Biochemist: The starting design is a 63-residue minibinder against the bacterial RNA polymerase subunit sigma-24.

The target sequence is: MEDLSSLSDNDLIIEARNGNDPAFTTLVYRHDRNVLSMIAHYCKSSDDAKDIYQEVFLRVYKGLKRFEFRSEFKTWLFRITTNVCLTHQASYRRYQKVSISPDEEGMNPKVEIRSPEEHEPDKQFINAEMKGDIQSAVDSLAPKQKMAFMLKHMHDYKIKEIAKMMDCSEGTIKKYLFIATEKLRLKLKTI

The binder starts as: SKRERMEELIEYYKERIKELKREFEEAGGDSELARRIAFEYAEAKQELRALLFLFELLFEGNQ

The predicted pose of the binder on its target:
């Protein structure tokens, strides 16, 4: 009997490539909350978040044999996640502002990034309005500006890493961050 | 004031992080509980990092 939870990401990947389905499940379980957290910061619709989550791990499952161990699995996973997030938003904008059916069957991912009024343990939510204002300002950013801001200032990636994750030049990332910062300054200053 | 409310939010996350660190140490090898605490700890640190950047942007910006 093998204790899969004690294996490194790389060892789990090797096991999963060799047909050890529990190893893939363990790898997903280890990382799914990180992916959900990123998706939830990016996308507010729970139905869209479920779709993005499922697509991410479908791509991970299909792509695992091509993972080259030249980077950490987490970095590769986030590259897939950013690509799915950005592609999903582009498709959503093109196809429409018509009401989207929210009740498509979904898997049941562990779902919500915490809202201030949900399940904070018996604390007053004095800060709920400010948190909401910040989130609204971030949500007003264009998709690539929002993604760059999140990767830089929430996940603490370097410009070079972000450029690889978003498949663009470092100069483009710097431009996105500058524009995002100026928009946030203006929006939060007026609230 | 807006500054004070943002300071309160920053302090909330600082205290949350302290609590999660203690809870992680007290989990004592319960791997599922420790895993949940570690995720909440990482998320709280991410929120605090963004808040500190925004606070500097709004109230301590370079002149």

How does it sit?

Structural biologist: The structures, and whether a swap strengthens, weakens or preserves binding, are all computed rather than measured. From binder helix 1, L9 rests against target N127, M130 and K131, while K2 reaches the target's C-terminus. Helix 2 supplies most of the interface, from R35 beside target Y29 and D32 to the hydrophobic F53, L54, L57 and L58 around target F149, R185 and L188. Each step builds on the running best and is compared with it.

Biochemist: What does Q46L do?

Structural biologist: Predicted affinity is about the same, so the starting design stays. In helix 2, glutamine lies against target M154, and leucine keeps that contact and adds H155. Binder E43 also gains a hydrogen bond to target S37, and binder L54 reaches target I134, without a clear net benefit.

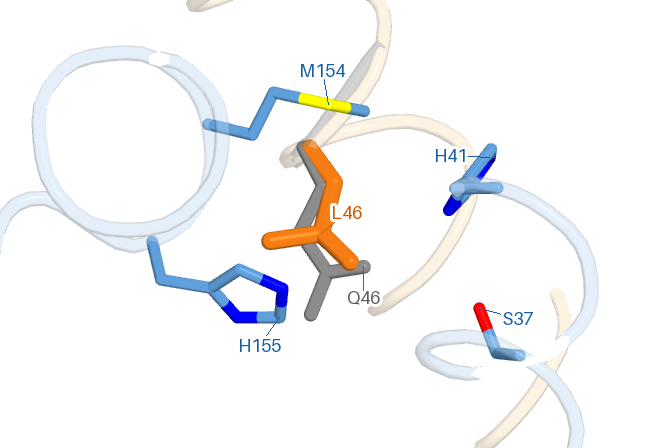
Q46L is shown with the old side chain in gray, the new one in orange, and target S37, H41, M154 and H155 in blue. Each close-up shows one of several predicted models, with close polar atoms joined by dashes; a bond that most other predictions lack is treated as absent in the text.

Biochemist: And L54I, farther along that helix?

Structural biologist: It is predicted to bind about as well, and is not kept. Leucine touches target F149, L184 and L188, whereas isoleucine, branching closer to the backbone, retains only F149. The position seems to tolerate some change in hydrophobic shape.

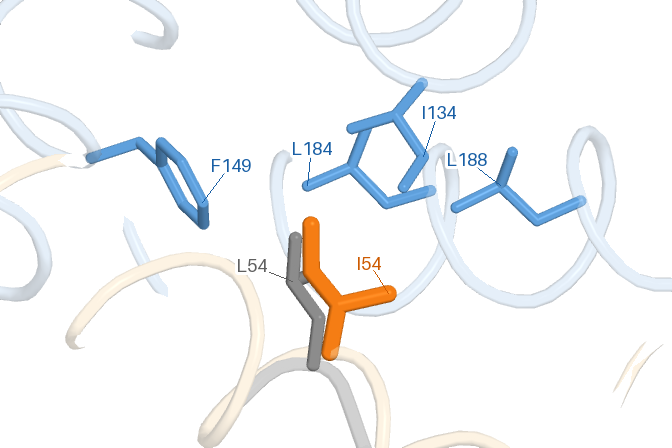
L54I is shown among target I134, F149, L184 and L188.

Biochemist: What about L9F together with L57A?

Structural biologist: Predicted affinity decreases. Phenylalanine keeps the helix 1 leucine's partners and adds target I134. In helix 2, alanine preserves a backbone hydrogen bond to target R185 but gives up leucine's packing against T181 and R185. That loss may outweigh the gain, though the swaps aren't separated.

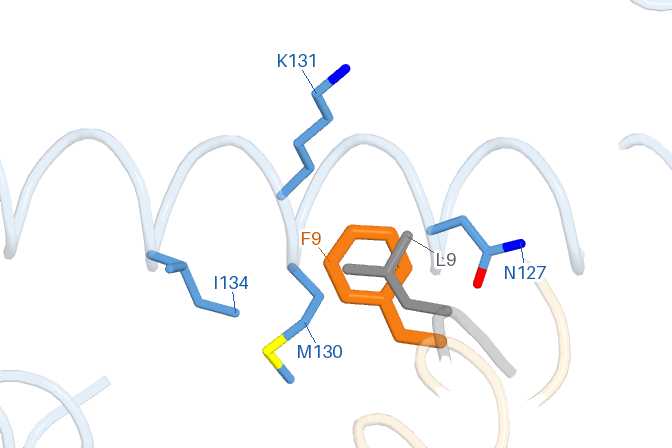
L9F appears beside target N127, M130, K131 and I134.

Biochemist: How does L9T fare?

Structural biologist: It is predicted to bind worse. Threonine only grazes target N127 and M130 and loses K131. Being shorter and more polar than leucine, it probably covers this stretch of target helix less well.

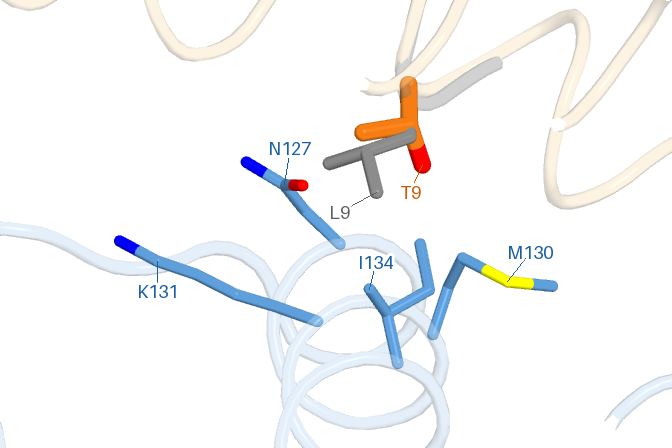
L9T is drawn with target N127, M130, K131 and I134.

Biochemist: What happens with R16E and R49Q?

Structural biologist: The pair lowers predicted affinity. Position 16 in helix 1 has no lasting target contact either way. In helix 2, glutamine stays against target H153 and D156, but trades arginine's hydrogen bond to the M154 backbone for one to D156. Losing positive charge beside that aspartate may matter, although R16E could contribute indirectly.

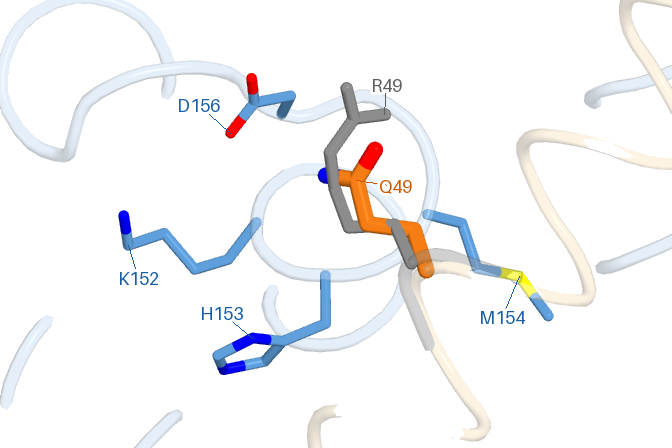
R49Q is shown near target K152, H153, M154 and D156.

Biochemist: And R49H with L57Y?

Structural biologist: That design is predicted to bind far worse. Histidine remains beside target H153 and D156, hydrogen bonding to the backbone of H153 instead of M154. Tyrosine keeps the packing against target T181 and R185 and bonds to E182, but the backbone hydrogen bond to R185 goes. Binder L54 also loses target L188. The bulkier tyrosine may unsettle this end of helix 2, but either swap could be responsible.

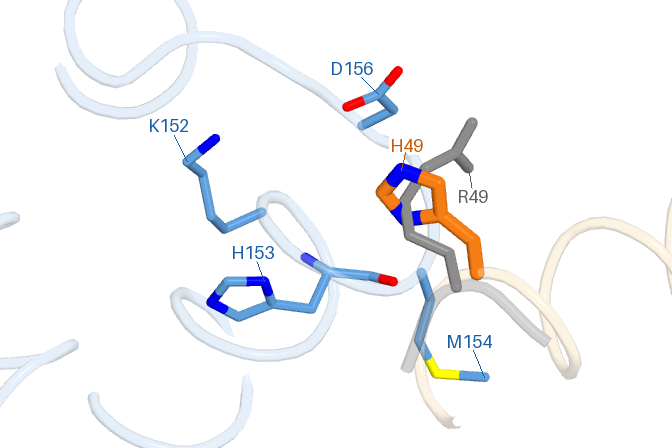
R49H appears with target K152, H153, M154 and D156.

Biochemist: Back in helix 1, what does R5H do?

Structural biologist: Predicted affinity is essentially unchanged, and the swap isn't carried forward. Arginine forms a salt bridge with target E129 and leans on M130, while histidine touches I126 instead. Binder L54 also exchanges target F149 for I134. The salt bridge looks dispensable.

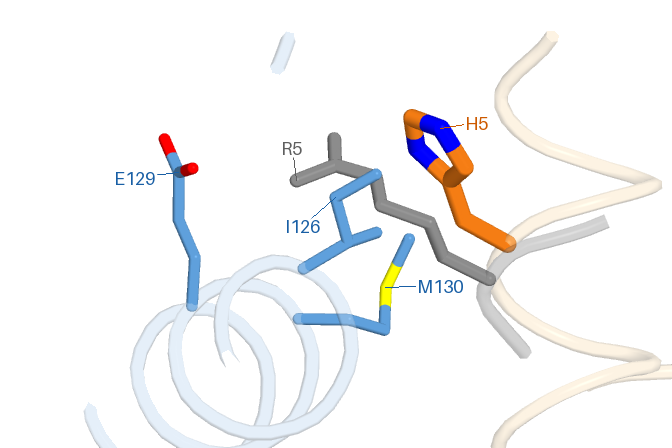
R5H is drawn beside target I126, E129 and M130.

Biochemist: What about R35Y?

Structural biologist: Predicted affinity decreases sharply. This helix 2 arginine hydrogen bonds to the backbone of target Y29 and forms a salt bridge with D32, despite the positive R33 nearby. Tyrosine lies against Y29 and D32 and hydrogen bonds to D32, but loses the backbone bond and the charge pairing. Those interactions probably help hold the binder in place.

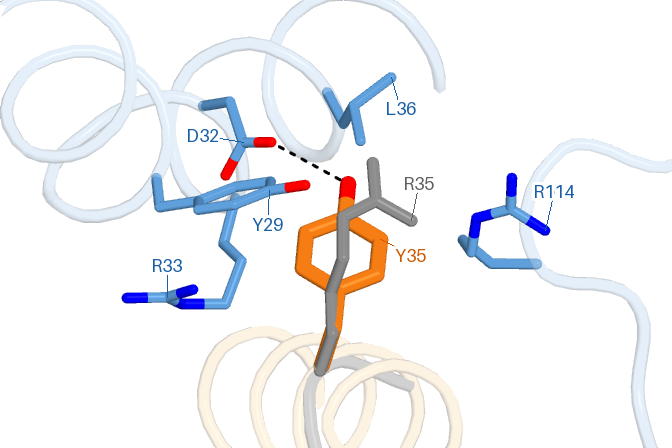
R35Y is shown near target Y29, D32 and R33, with the old binder laid onto the new pose.

Biochemist: How do R49M and F53L fare together?

Structural biologist: The variant is predicted to bind far worse. Methionine cannot reproduce arginine's hydrogen bond to the target M154 backbone, and leucine removes the ring that meets target F149 and H153. Both losses are plausible causes, but the variant can't be placed reliably, so its contacts are unknown.

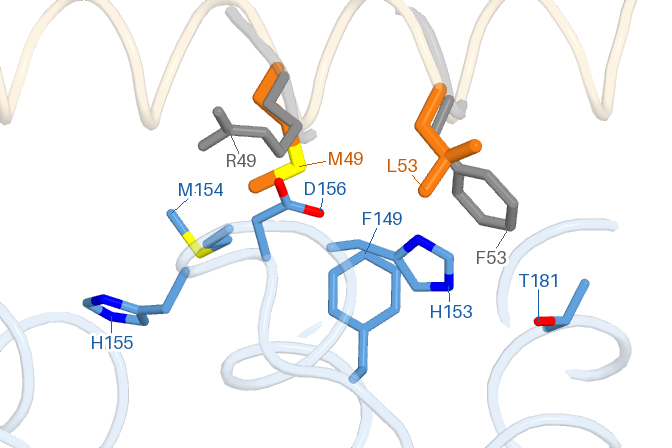
R49M and F53L are shown near target F149, H153, M154 and D156, with the variant laid onto the earlier design's pose.

Biochemist: And E32D with L57F?

Structural biologist: There is a large decrease in predicted affinity. Neither acid at binder position 32 in helix 2 engages the target steadily. Phenylalanine still meets target T181 and R185 but, like tyrosine, loses the backbone hydrogen bond to R185. A ring may fit poorly here, although neither aromatic swap appears alone.

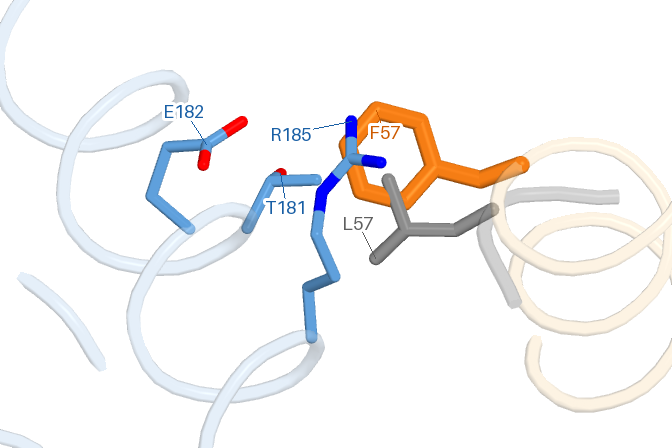
L57F appears beside target T181, E182 and R185.

Biochemist: What comes of R35Q plus R49Y?

Structural biologist: This combination is predicted to bind much worse. Glutamine merely brushes target Y29, losing the backbone hydrogen bond and the D32 salt bridge. Tyrosine stays against target H153 and D156 without bonding to M154. Each swap removes a positive charge beside a target aspartate, which fits the earlier results at both positions.

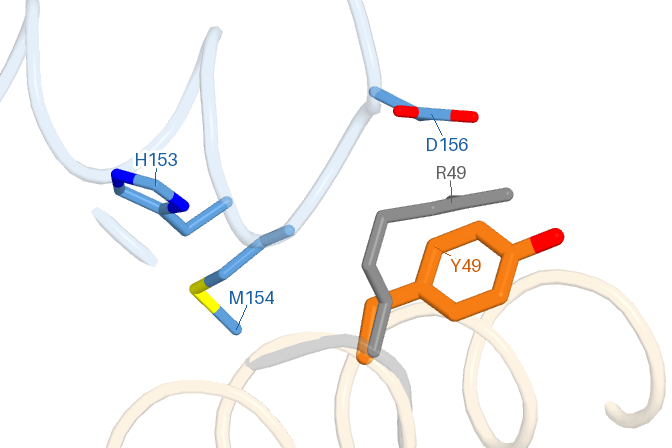
R49Y is drawn with target H153, M154 and D156.

Biochemist: What about K2E and E43R?

Structural biologist: Predicted affinity decreases. In helix 1, lysine hydrogen bonds to the backbone of target L188, K189 and I191. Glutamate's side chain cannot donate such bonds and just rests against I191. In helix 2, E43 skims target S37, while arginine settles against H41, and binder L54 loses target F149. I suspect the missing lysine, but this step doesn't isolate it.

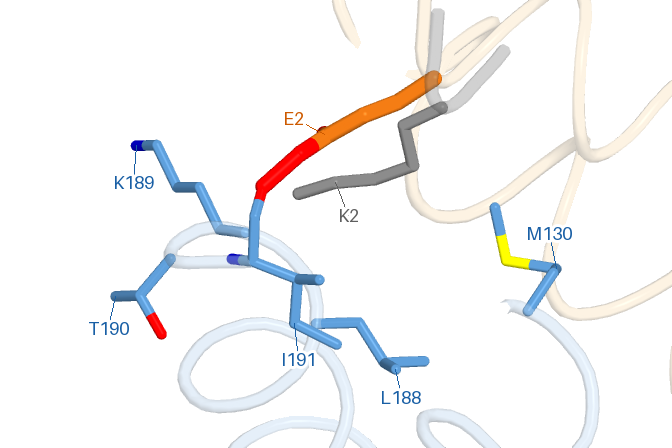
K2E is shown near target L188, K189, T190 and I191.

Biochemist: And R35Y combined with A50K?

Structural biologist: It is predicted to bind worse than the running best, still the starting design. The tyrosine now meets target Y53 instead of Y29 and D32, suggesting a shifted pose. In helix 2, the lysine reaches target I134, F149 and M154, but alanine's backbone hydrogen bond with H153 is gone. The decrease is smaller than with R35Y alone, so A50K may compensate partly in this setting.

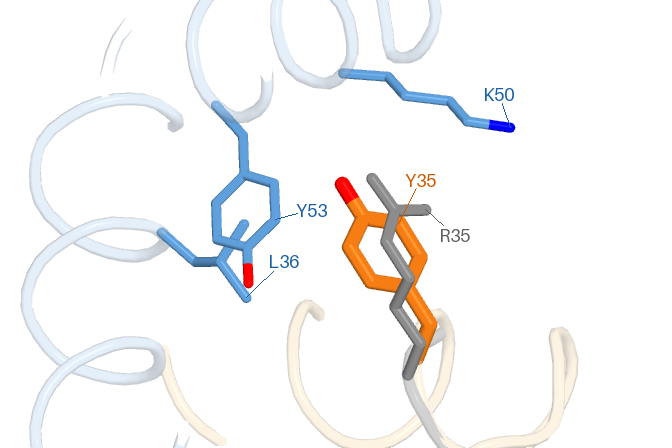
R35Y appears near target L36 and Y53, with the old binder laid onto the new pose.

Biochemist: What do E19S and A42Q do?

Structural biologist: Predicted affinity increases, and both swaps enter the running best. Position 19 in helix 1 makes no consistent target contact before or after. Nor does A42 in helix 2, but the longer glutamine reaches target N34 with a hydrogen bond. That amide pairing is the likelier explanation, though removing the charge at 19 could also help.

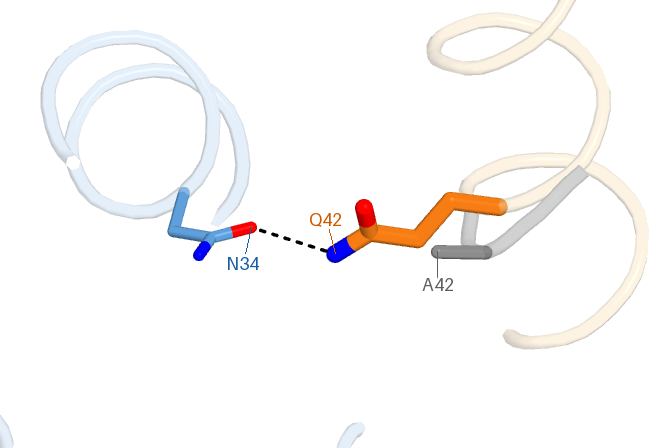
A42Q is drawn with target N34.

Biochemist: On that background, what does E43K do?

Structural biologist: The design is predicted to bind better and becomes the running best. Glutamate has only glancing contact with target S37 and H41, whereas lysine lies against H41. Along helix 2, F39 gains target L36, Q42 hydrogen bonds to target S37, and E47 to target H41, although Y13 in helix 1 loses its bond to target K131. Lysine's long, flexible chain may seat helix 2 more snugly, and the charge reversal may contribute.

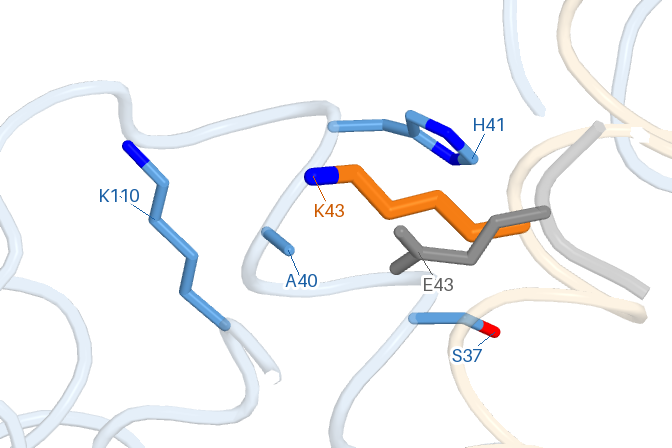
E43K is shown among target S37, A40, H41 and K110.

Biochemist: Which design is best overall?

Structural biologist: The one carrying E19S, A42Q and E43K. It is predicted to bind better than the start, with a confidently modelled interface.

Its sequence is: SKRERMEELIEYYKERIKSLKREFEEAGGDSELARRIAFEYQKAKQELRALLFLFELLFEGNQ

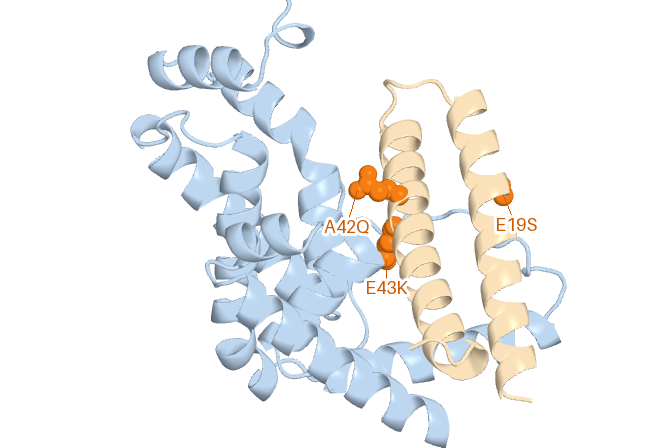
The final complex has the target in pale blue and the binder in pale orange, with the E19S, A42Q and E43K side chains as orange spheres.

Biochemist: So what does this target want from a binder?

Structural biologist: The predictions favor hydrophobic packing flanked by long polar side chains. Binder F53, L54 and L58 cover the patch around target F149, L184 and L188, with L57 against target T181 and R185 and L9 against target M130. Arginines at binder 35 and 49 suit target D32 and D156, the evidence being cleanest for 35, and K2 suits the target's C-terminal backbone. The favored designs add glutamine at 42, facing target N34, and then lysine at 43, against target H41.

Binder positions 5, 46 and 54 tolerate the swaps tried. The predictions argue against tyrosine at 35 or a small polar residue at 9. More tentatively, since those swaps come in pairs, they also disfavor replacing R49 or F53, an acid at 2, and either alanine or an aromatic ring at 57.